# Teaching a Nanobody to Read a Polar, Acidic Helical Surface

This target offered a binder an awkward surface. Most of it was the outer face of helices, lined with acidic and amide side chains, with only small greasy patches between them and a tyrosine-proline loop at one edge. A binder therefore had to answer negative charge and satisfy polar groups while still finding something to pack against.

The target was a DUF1311 domain-containing protein, and the binder was a nanobody, a single antibody domain that grips mainly through its loops. Here CDR1 and CDR3 did most of the work. Both the structures and the binding outcomes below came from computation, not from the bench, so every statement about binding is a forecast.

Target sequence: MRAYILTIALALSTSSSFAVSTCDSMPTKNQRMDCWSNLIGDYQREAEEYAFAVQESKKVPANVKHAVEEKHQAISNDANARCRKDELGYPENTCYIQQIQMFKDFTYKQTSKFGVPDKRLN

Starting nanobody: QVQLQESGGGLVQAGGSLRLSCAASGSTSRINIMGWYRQAPGKEREFVAGIAKDGSTTYADSVKGRFTISRDNDTVYLQMNSLKPEDTAVYYCAASSLDVPPERGYMSYWGQGTQVTVSS

In silico complex, binder last:
């Protein structure tokens, strides 16, 4: 019985972990900062590619394209308004990533009915 | 869907000058911030200079007064004067559509880099 427990669980998908957790476990401050910079850059690029896919769609109405663009450009201001600040005065990294993910969720909700591919996970 | 290509690197004597160029192609109408970063061997990548679409600029303290960033549409330039051996690095162009402080390094697109070597 006991053996099964473990196997699959697939650690159930919590593969999670991954980049966010790894960055904080880096041994030096500079390595942690570089890890976070690269990770957040990846999230920013994914959001930009999603916004671009919306703008290139021939099926998405102009008012929806505008709303998506407005929401995309608001990410920085939203993070500044909503997030705790780190020691350098910038929004904490995990909260900033959450603002990017909220943009992706908004974009999905506004555009999936027009056939824009779901790019929330890339 | 943005590609960045640097050019203008090379070998120069201390006190000399170089001008780097970075051309952006692809989906460039959405780019807001472009900038330059550098990485010397065994060191971490560091911010050099950034320029927003509205023309506002930011410089690292180590290059203020010696380097000038400028932008002509989708091409960004870095004029590097009074070069020092400490400026030796690979210089990377980067871009983002978001209005975030470029000195933080949260950039969406990166070029391949161009080598700058300043001999003493």

Residues are numbered sequentially along each chain, not by an antibody scheme. In the starting model, the binder's Arg30 paired with the target's Glu69, its Arg104 gripped the loop at the target's Tyr90 and Pro91, and its Tyr109 lay against the target's Arg45 and Glu48. Each candidate below changed the best design so far, called the parent.

## The tip of CDR1 and the middle of CDR3

The first candidate carried asparagine 32 to arginine, in CDR1. The old asparagine made no steady contact with the target. With this mutation in place, the parent was predicted to be outperformed as a binder, so the arginine was kept. The new side chain hydrogen-bonded to the target's Gln73 and packed against it. A likely reason is that a long, positively charged side chain suited this acidic surface better than a short, neutral one.

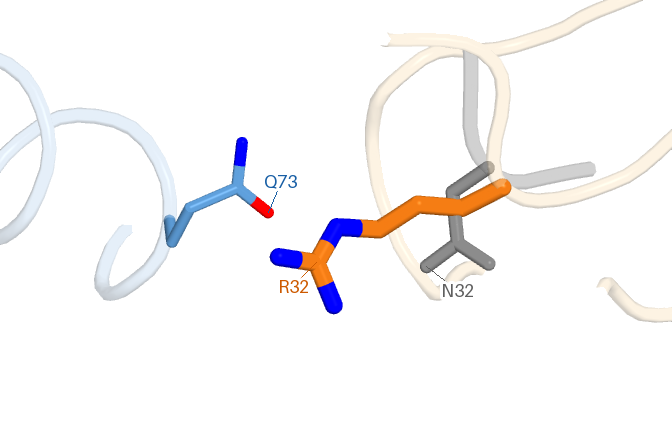
Asparagine 32 to arginine, with the old side chain in gray, the new one in orange and the target's Gln73 in blue. The close-ups each come from a single predicted structure, whose polar contacts are dashed; some don't hold up in repeat predictions, and the text doesn't count them.

Next came tyrosine 106 to serine, in CDR3. The tyrosine packed on the target's Ser37, Ile40 and Asn93, hydrogen-bonded to Asn93, and used its backbone to bond to Gln44. The predicted verdict for binding was improvement, and serine 106 joined the parent. Serine kept the backbone bond and some packing on Ile40, but the other contacts went. The contact list alone does not explain a gain; perhaps the large ring had been crowded.

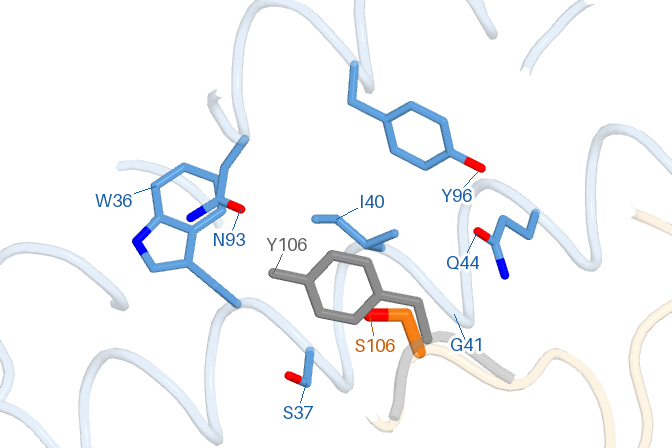
Tyrosine 106 to serine, shown with the target's Trp36, Ser37, Ile40, Gly41, Gln44, Asn93 and Tyr96.

## The start of CDR1 and the end of CDR3

Serine 27 to tyrosine tested the start of CDR1, where the small serine rested on the target's Phe52. What the variant was predicted to do to binding, relative to the parent, was reduce it, so serine stayed. The tyrosine still packed on Phe52 and nothing else in the contacts changed. They therefore offer no explanation, although the extra bulk may have fitted poorly.

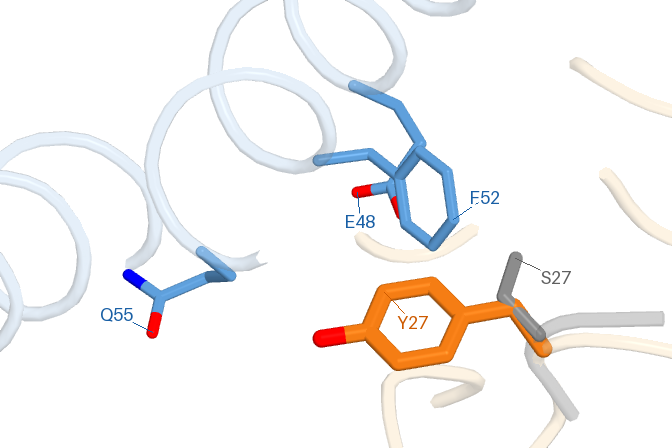
Serine 27 to tyrosine, shown with the target's Glu48, Phe52 and Gln55.

Tyrosine 109 to serine moved to the end of CDR3. The tyrosine packed on the target's Arg45 and Glu48. Regarding the target, the variant was predicted to be a far worse binder than the parent, and the mutation was dropped. Serine 109 scarcely reached Glu48, and the backbone bond from the binder's Ser106 to the target's Gln44 disappeared. New hydrogen bonds from the binder's Glu103 and Ser108 evidently did not compensate. Serine was probably too small to replace the broad aromatic ring.

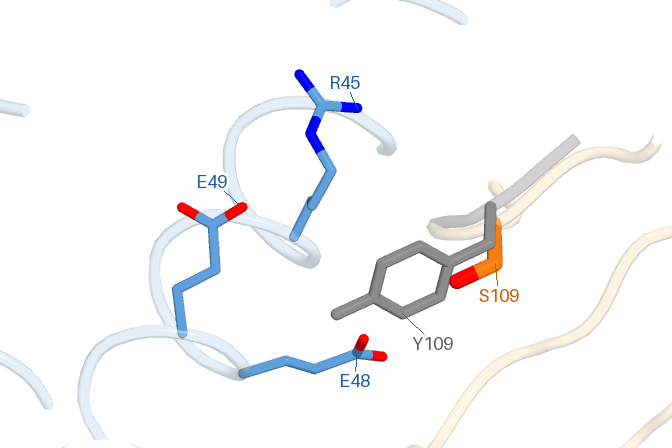
Tyrosine 109 to serine, shown with the target's Arg45, Glu48 and Glu49.

Serine 108 to isoleucine changed the neighboring position. Serine 108 packed on the target's Arg45 and bonded to it through its backbone. Judged against the parent, the mutation was predicted to confer sharply diminished binding, and serine was retained. The isoleucine packed on Gln44 and Arg45, but its backbone bond was gone and the whole pose shifted. Contacts elsewhere were lost too, including the one from the binder's Arg45 to the target's Asn38. A bulkier, greasy side chain probably did not fit this small, polar position.

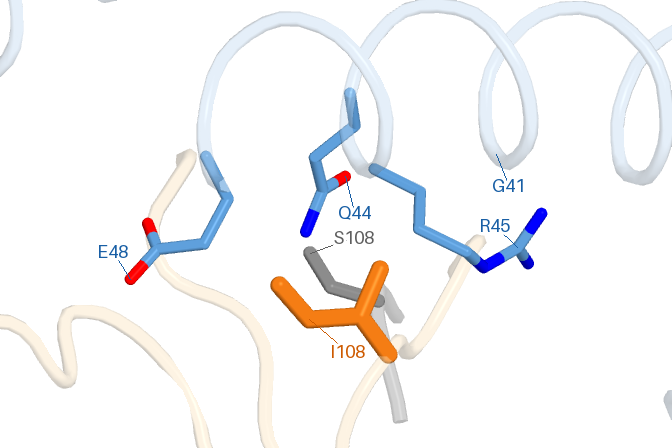
Serine 108 to isoleucine, shown with the target's Gly41, Gln44, Arg45 and Glu48.

## The charged contact of CDR1 and the base of CDR3

Arginine 30 to lysine kept the positive charge in CDR1 but changed the group carrying it. In the parent, Arg30 formed salt bridges with both Glu48 and Glu69 of the target and packed on Glu48. Bottom line on arginine 30 to lysine: poorer predicted binding, and the parent stood. Lysine held on to Glu69 but lost Glu48. Arginine's larger charged group was probably better able to serve two acidic partners at once.

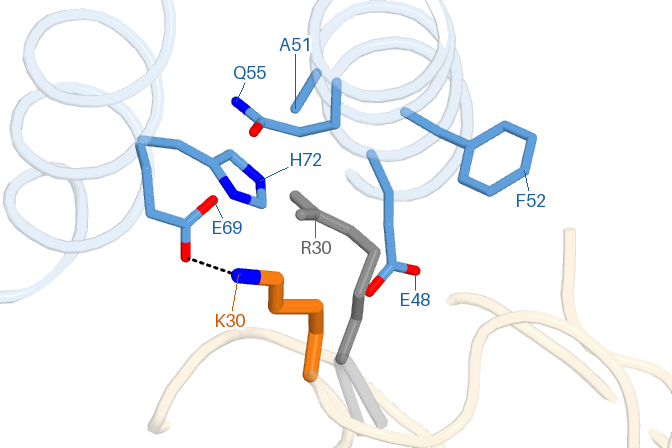
Arginine 30 to lysine, shown with the target's Glu48, Ala51, Phe52, Gln55, Glu69 and His72.

Serine 96 to threonine was a small change at the base of CDR3, adding one methyl group. The serine only grazed the target's Gln44. With threonine there, the parent was predicted to be outperformed as a binder, and threonine 96 was carried forward. Yet it, too, only grazed Gln44, and no other contact changed, so the contacts leave this gain unexplained.

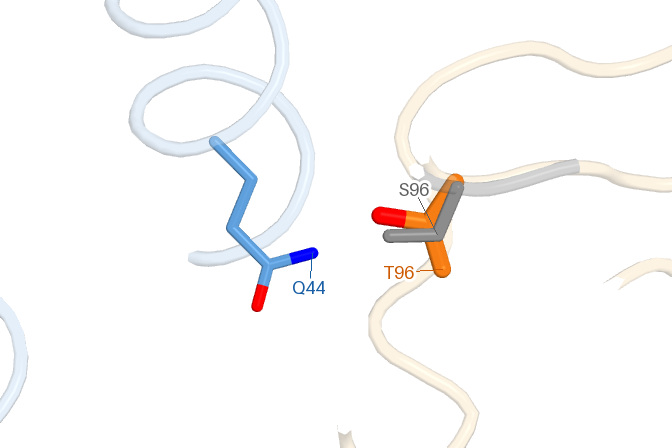
Serine 96 to threonine, shown with the target's Gln44.

Serine 106 to isoleucine revisited the middle of CDR3, where the serine packed on the target's Ile40 and its backbone bonded to Gln44. The predicted verdict for binding was no change, so the parent was left as it was. Isoleucine kept both contacts and added packing on Ser37. Elsewhere, the binder's Arg32 gained a salt bridge with Glu69, while its Arg30 lost Glu48 and its Asp99 lost a backbone bond to Ser76. These gains and losses may have roughly cancelled.

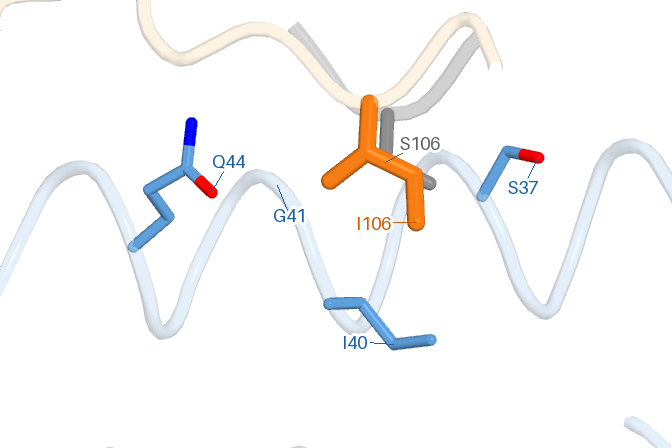
Serine 106 to isoleucine, shown with the target's Ser37, Ile40, Gly41 and Gln44.

## The tip of CDR1 and the closing tyrosine of CDR3

Arginine 32 to histidine replaced the side chain that bonded to, and packed on, the target's Gln73. What this variant was predicted to do to binding, relative to the parent, was reduce it, and arginine remained. Histidine made no steady contact with the target. It is shorter than arginine and mostly uncharged at neutral pH, which probably made it a weak substitute.

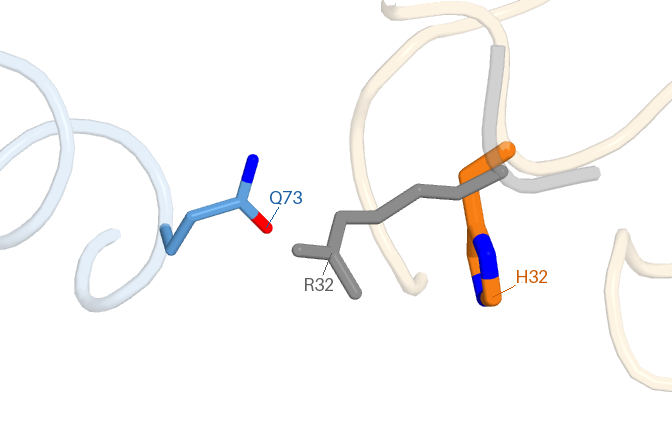
Arginine 32 to histidine, shown with the target's Gln73.

Tyrosine 109 to glutamate put an acid where the ring had packed on the target's Arg45 and Glu48. Regarding the target, the variant was predicted to be a far worse binder than the parent, and tyrosine stayed. The model could not settle on a trustworthy placement, so no new contacts can be described. Losing the ring and bringing a negative charge close to Glu48 would both be expected to hurt.

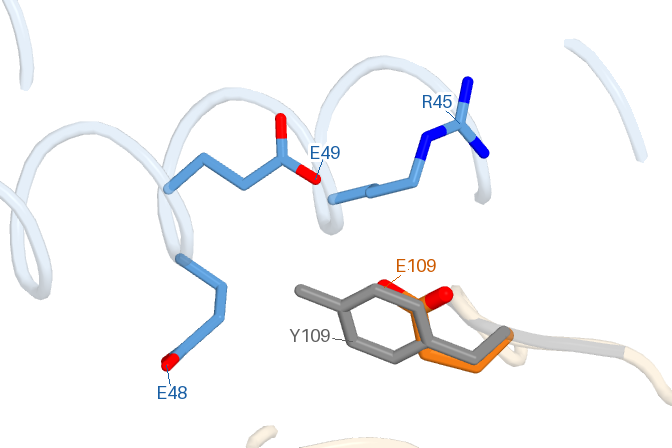
Tyrosine 109 to glutamate, with the variant laid onto the earlier design's pose beside the target's Arg45, Glu48 and Glu49.

Tyrosine 109 to aspartate tried the shorter acid at the same place, again removing the packing on Arg45 and Glu48. Judged against the parent, it was predicted to confer much diminished binding, and it was not adopted. Again the predicted placement was too uncertain to read contacts from. The same inference applies: the ring was missing, and the new charge matched that of nearby Glu48.

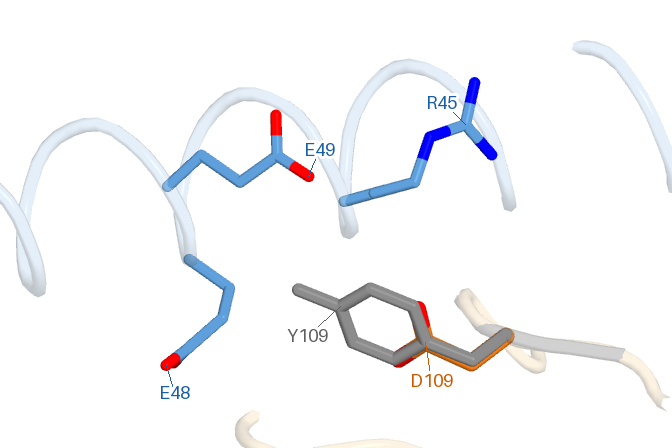
Tyrosine 109 to aspartate, with the variant laid onto the earlier design's pose beside the target's Arg45, Glu48 and Glu49.

## CDR1 against the acidic helices, and the early stretch of CDR3

Arginine 30 to methionine removed the charge that paired with the target's Glu48 and Glu69. Bottom line on arginine 30 to methionine: poorer predicted binding, with the parent unchanged. Methionine packed on Ala51 and Phe52 instead, and the binder's Thr96, Ser97 and Ser108 gained hydrogen bonds to Glu48. Even so, greasy packing probably could not repay the loss of two salt bridges.

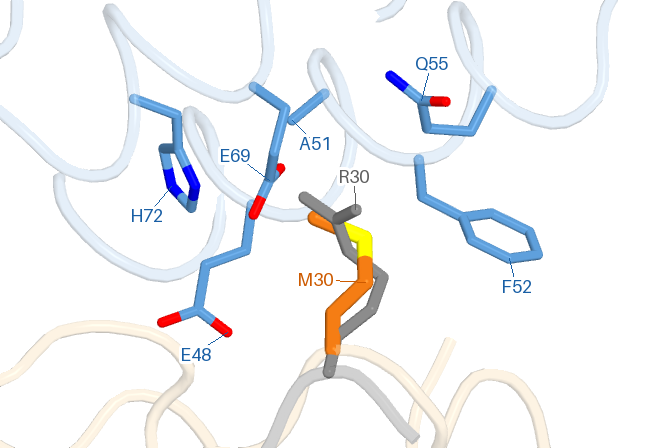
Arginine 30 to methionine, shown with the target's Glu48, Ala51, Phe52, Gln55, Glu69 and His72.

Aspartate 99 to leucine altered a CDR3 residue whose backbone bonded to the target's Ser76. With leucine there, the parent was predicted to remain the better binder by a wide margin, so aspartate was kept. The backbone bond moved to Gln73, the binder's Arg30 lost its packing on Glu48, and Ser108 lost its backbone bond to Arg45. A new salt bridge from the binder's Arg104 to the target's Asp86 did not offset this. A greasy side chain was probably a poor match for such polar surroundings.

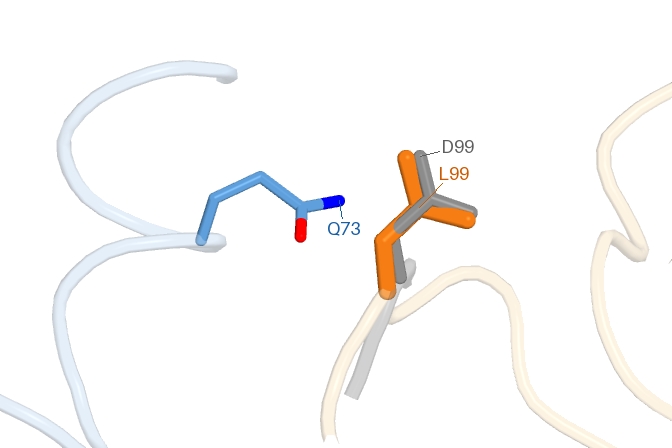
Aspartate 99 to leucine, with the old binder laid onto the new pose beside the target's Gln73.

Arginine 32 to lysine kept the charge while giving up arginine's particular shape. The arginine bonded to and packed on the target's Gln73. The predicted verdict for binding was no change, and the parent kept its arginine. Lysine hardly met Gln73, which suggests that the positive charge near an acidic surface mattered more than that one contact.

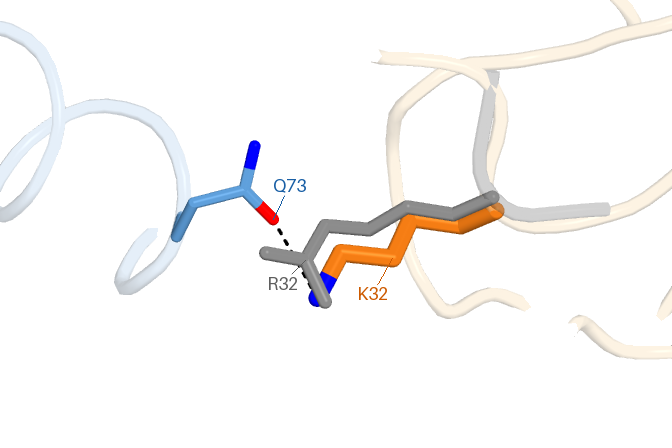
Arginine 32 to lysine, shown with the target's Gln73.

Valine 100 to isoleucine lengthened a CDR3 side chain that lightly brushed the target's Gln44, Ser76 and Tyr96. What it was predicted to do to binding, relative to the parent, was reduce it, so valine stayed. Isoleucine brushed the same three residues, and the contacts do not account for the drop.

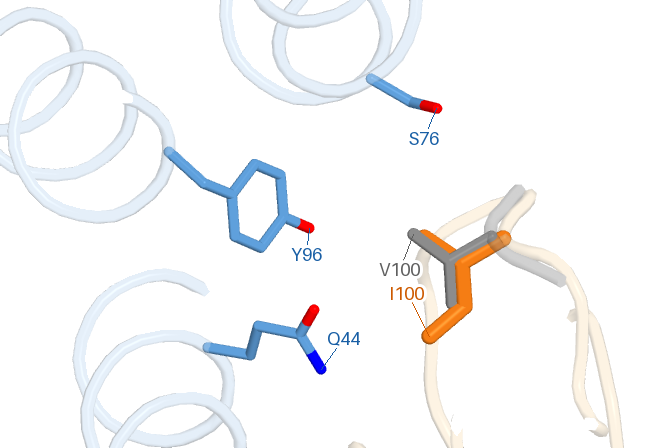
Valine 100 to isoleucine, shown with the target's Gln44, Ser76 and Tyr96.

## The finished interface

The best design combined arginine 32, serine 106 and threonine 96, and was predicted to bind far better than the starting nanobody.

Final nanobody: QVQLQESGGGLVQAGGSLRLSCAASGSTSRIRIMGWYRQAPGKEREFVAGIAKDGSTTYADSVKGRFTISRDNDTVYLQMNSLKPEDTAVYYCAATSLDVPPERGSMSYWGQGTQVTVSS

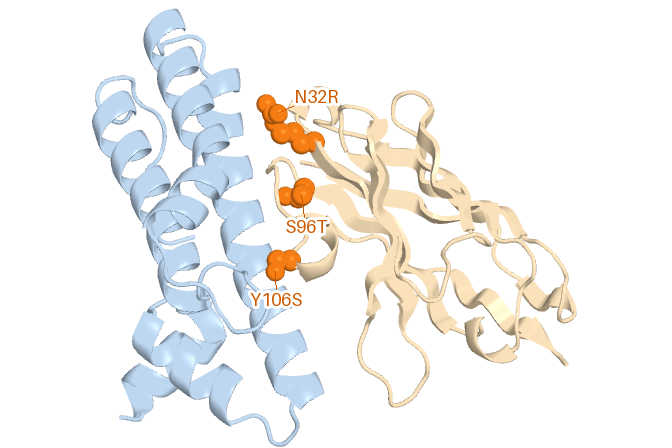
The whole final complex, with the target in pale blue, the binder in pale orange and the side chains that differ from the start as orange spheres.

## What this target wants from a binder

The predictions favored positive charge in CDR1. Position 30 wanted arginine, facing the target's Glu48 and Glu69; neither lysine nor methionine matched it. Position 32 accepted arginine or lysine, but not the asparagine or histidine tried there.

In CDR3, position 109 wanted its tyrosine against the target's Arg45 and Glu48, and small or acidic replacements were best avoided. Position 108 favored serine over isoleucine, and position 99 favored aspartate over leucine. Position 106 did better without tyrosine, with serine and isoleucine predicted to be equivalent.

Some preferences came without a clear cause: threonine over serine at 96, valine over isoleucine at 100, and serine over tyrosine at 27. They are a reminder that a contact list is only part of the picture, and that even a single methyl group deserves its own test.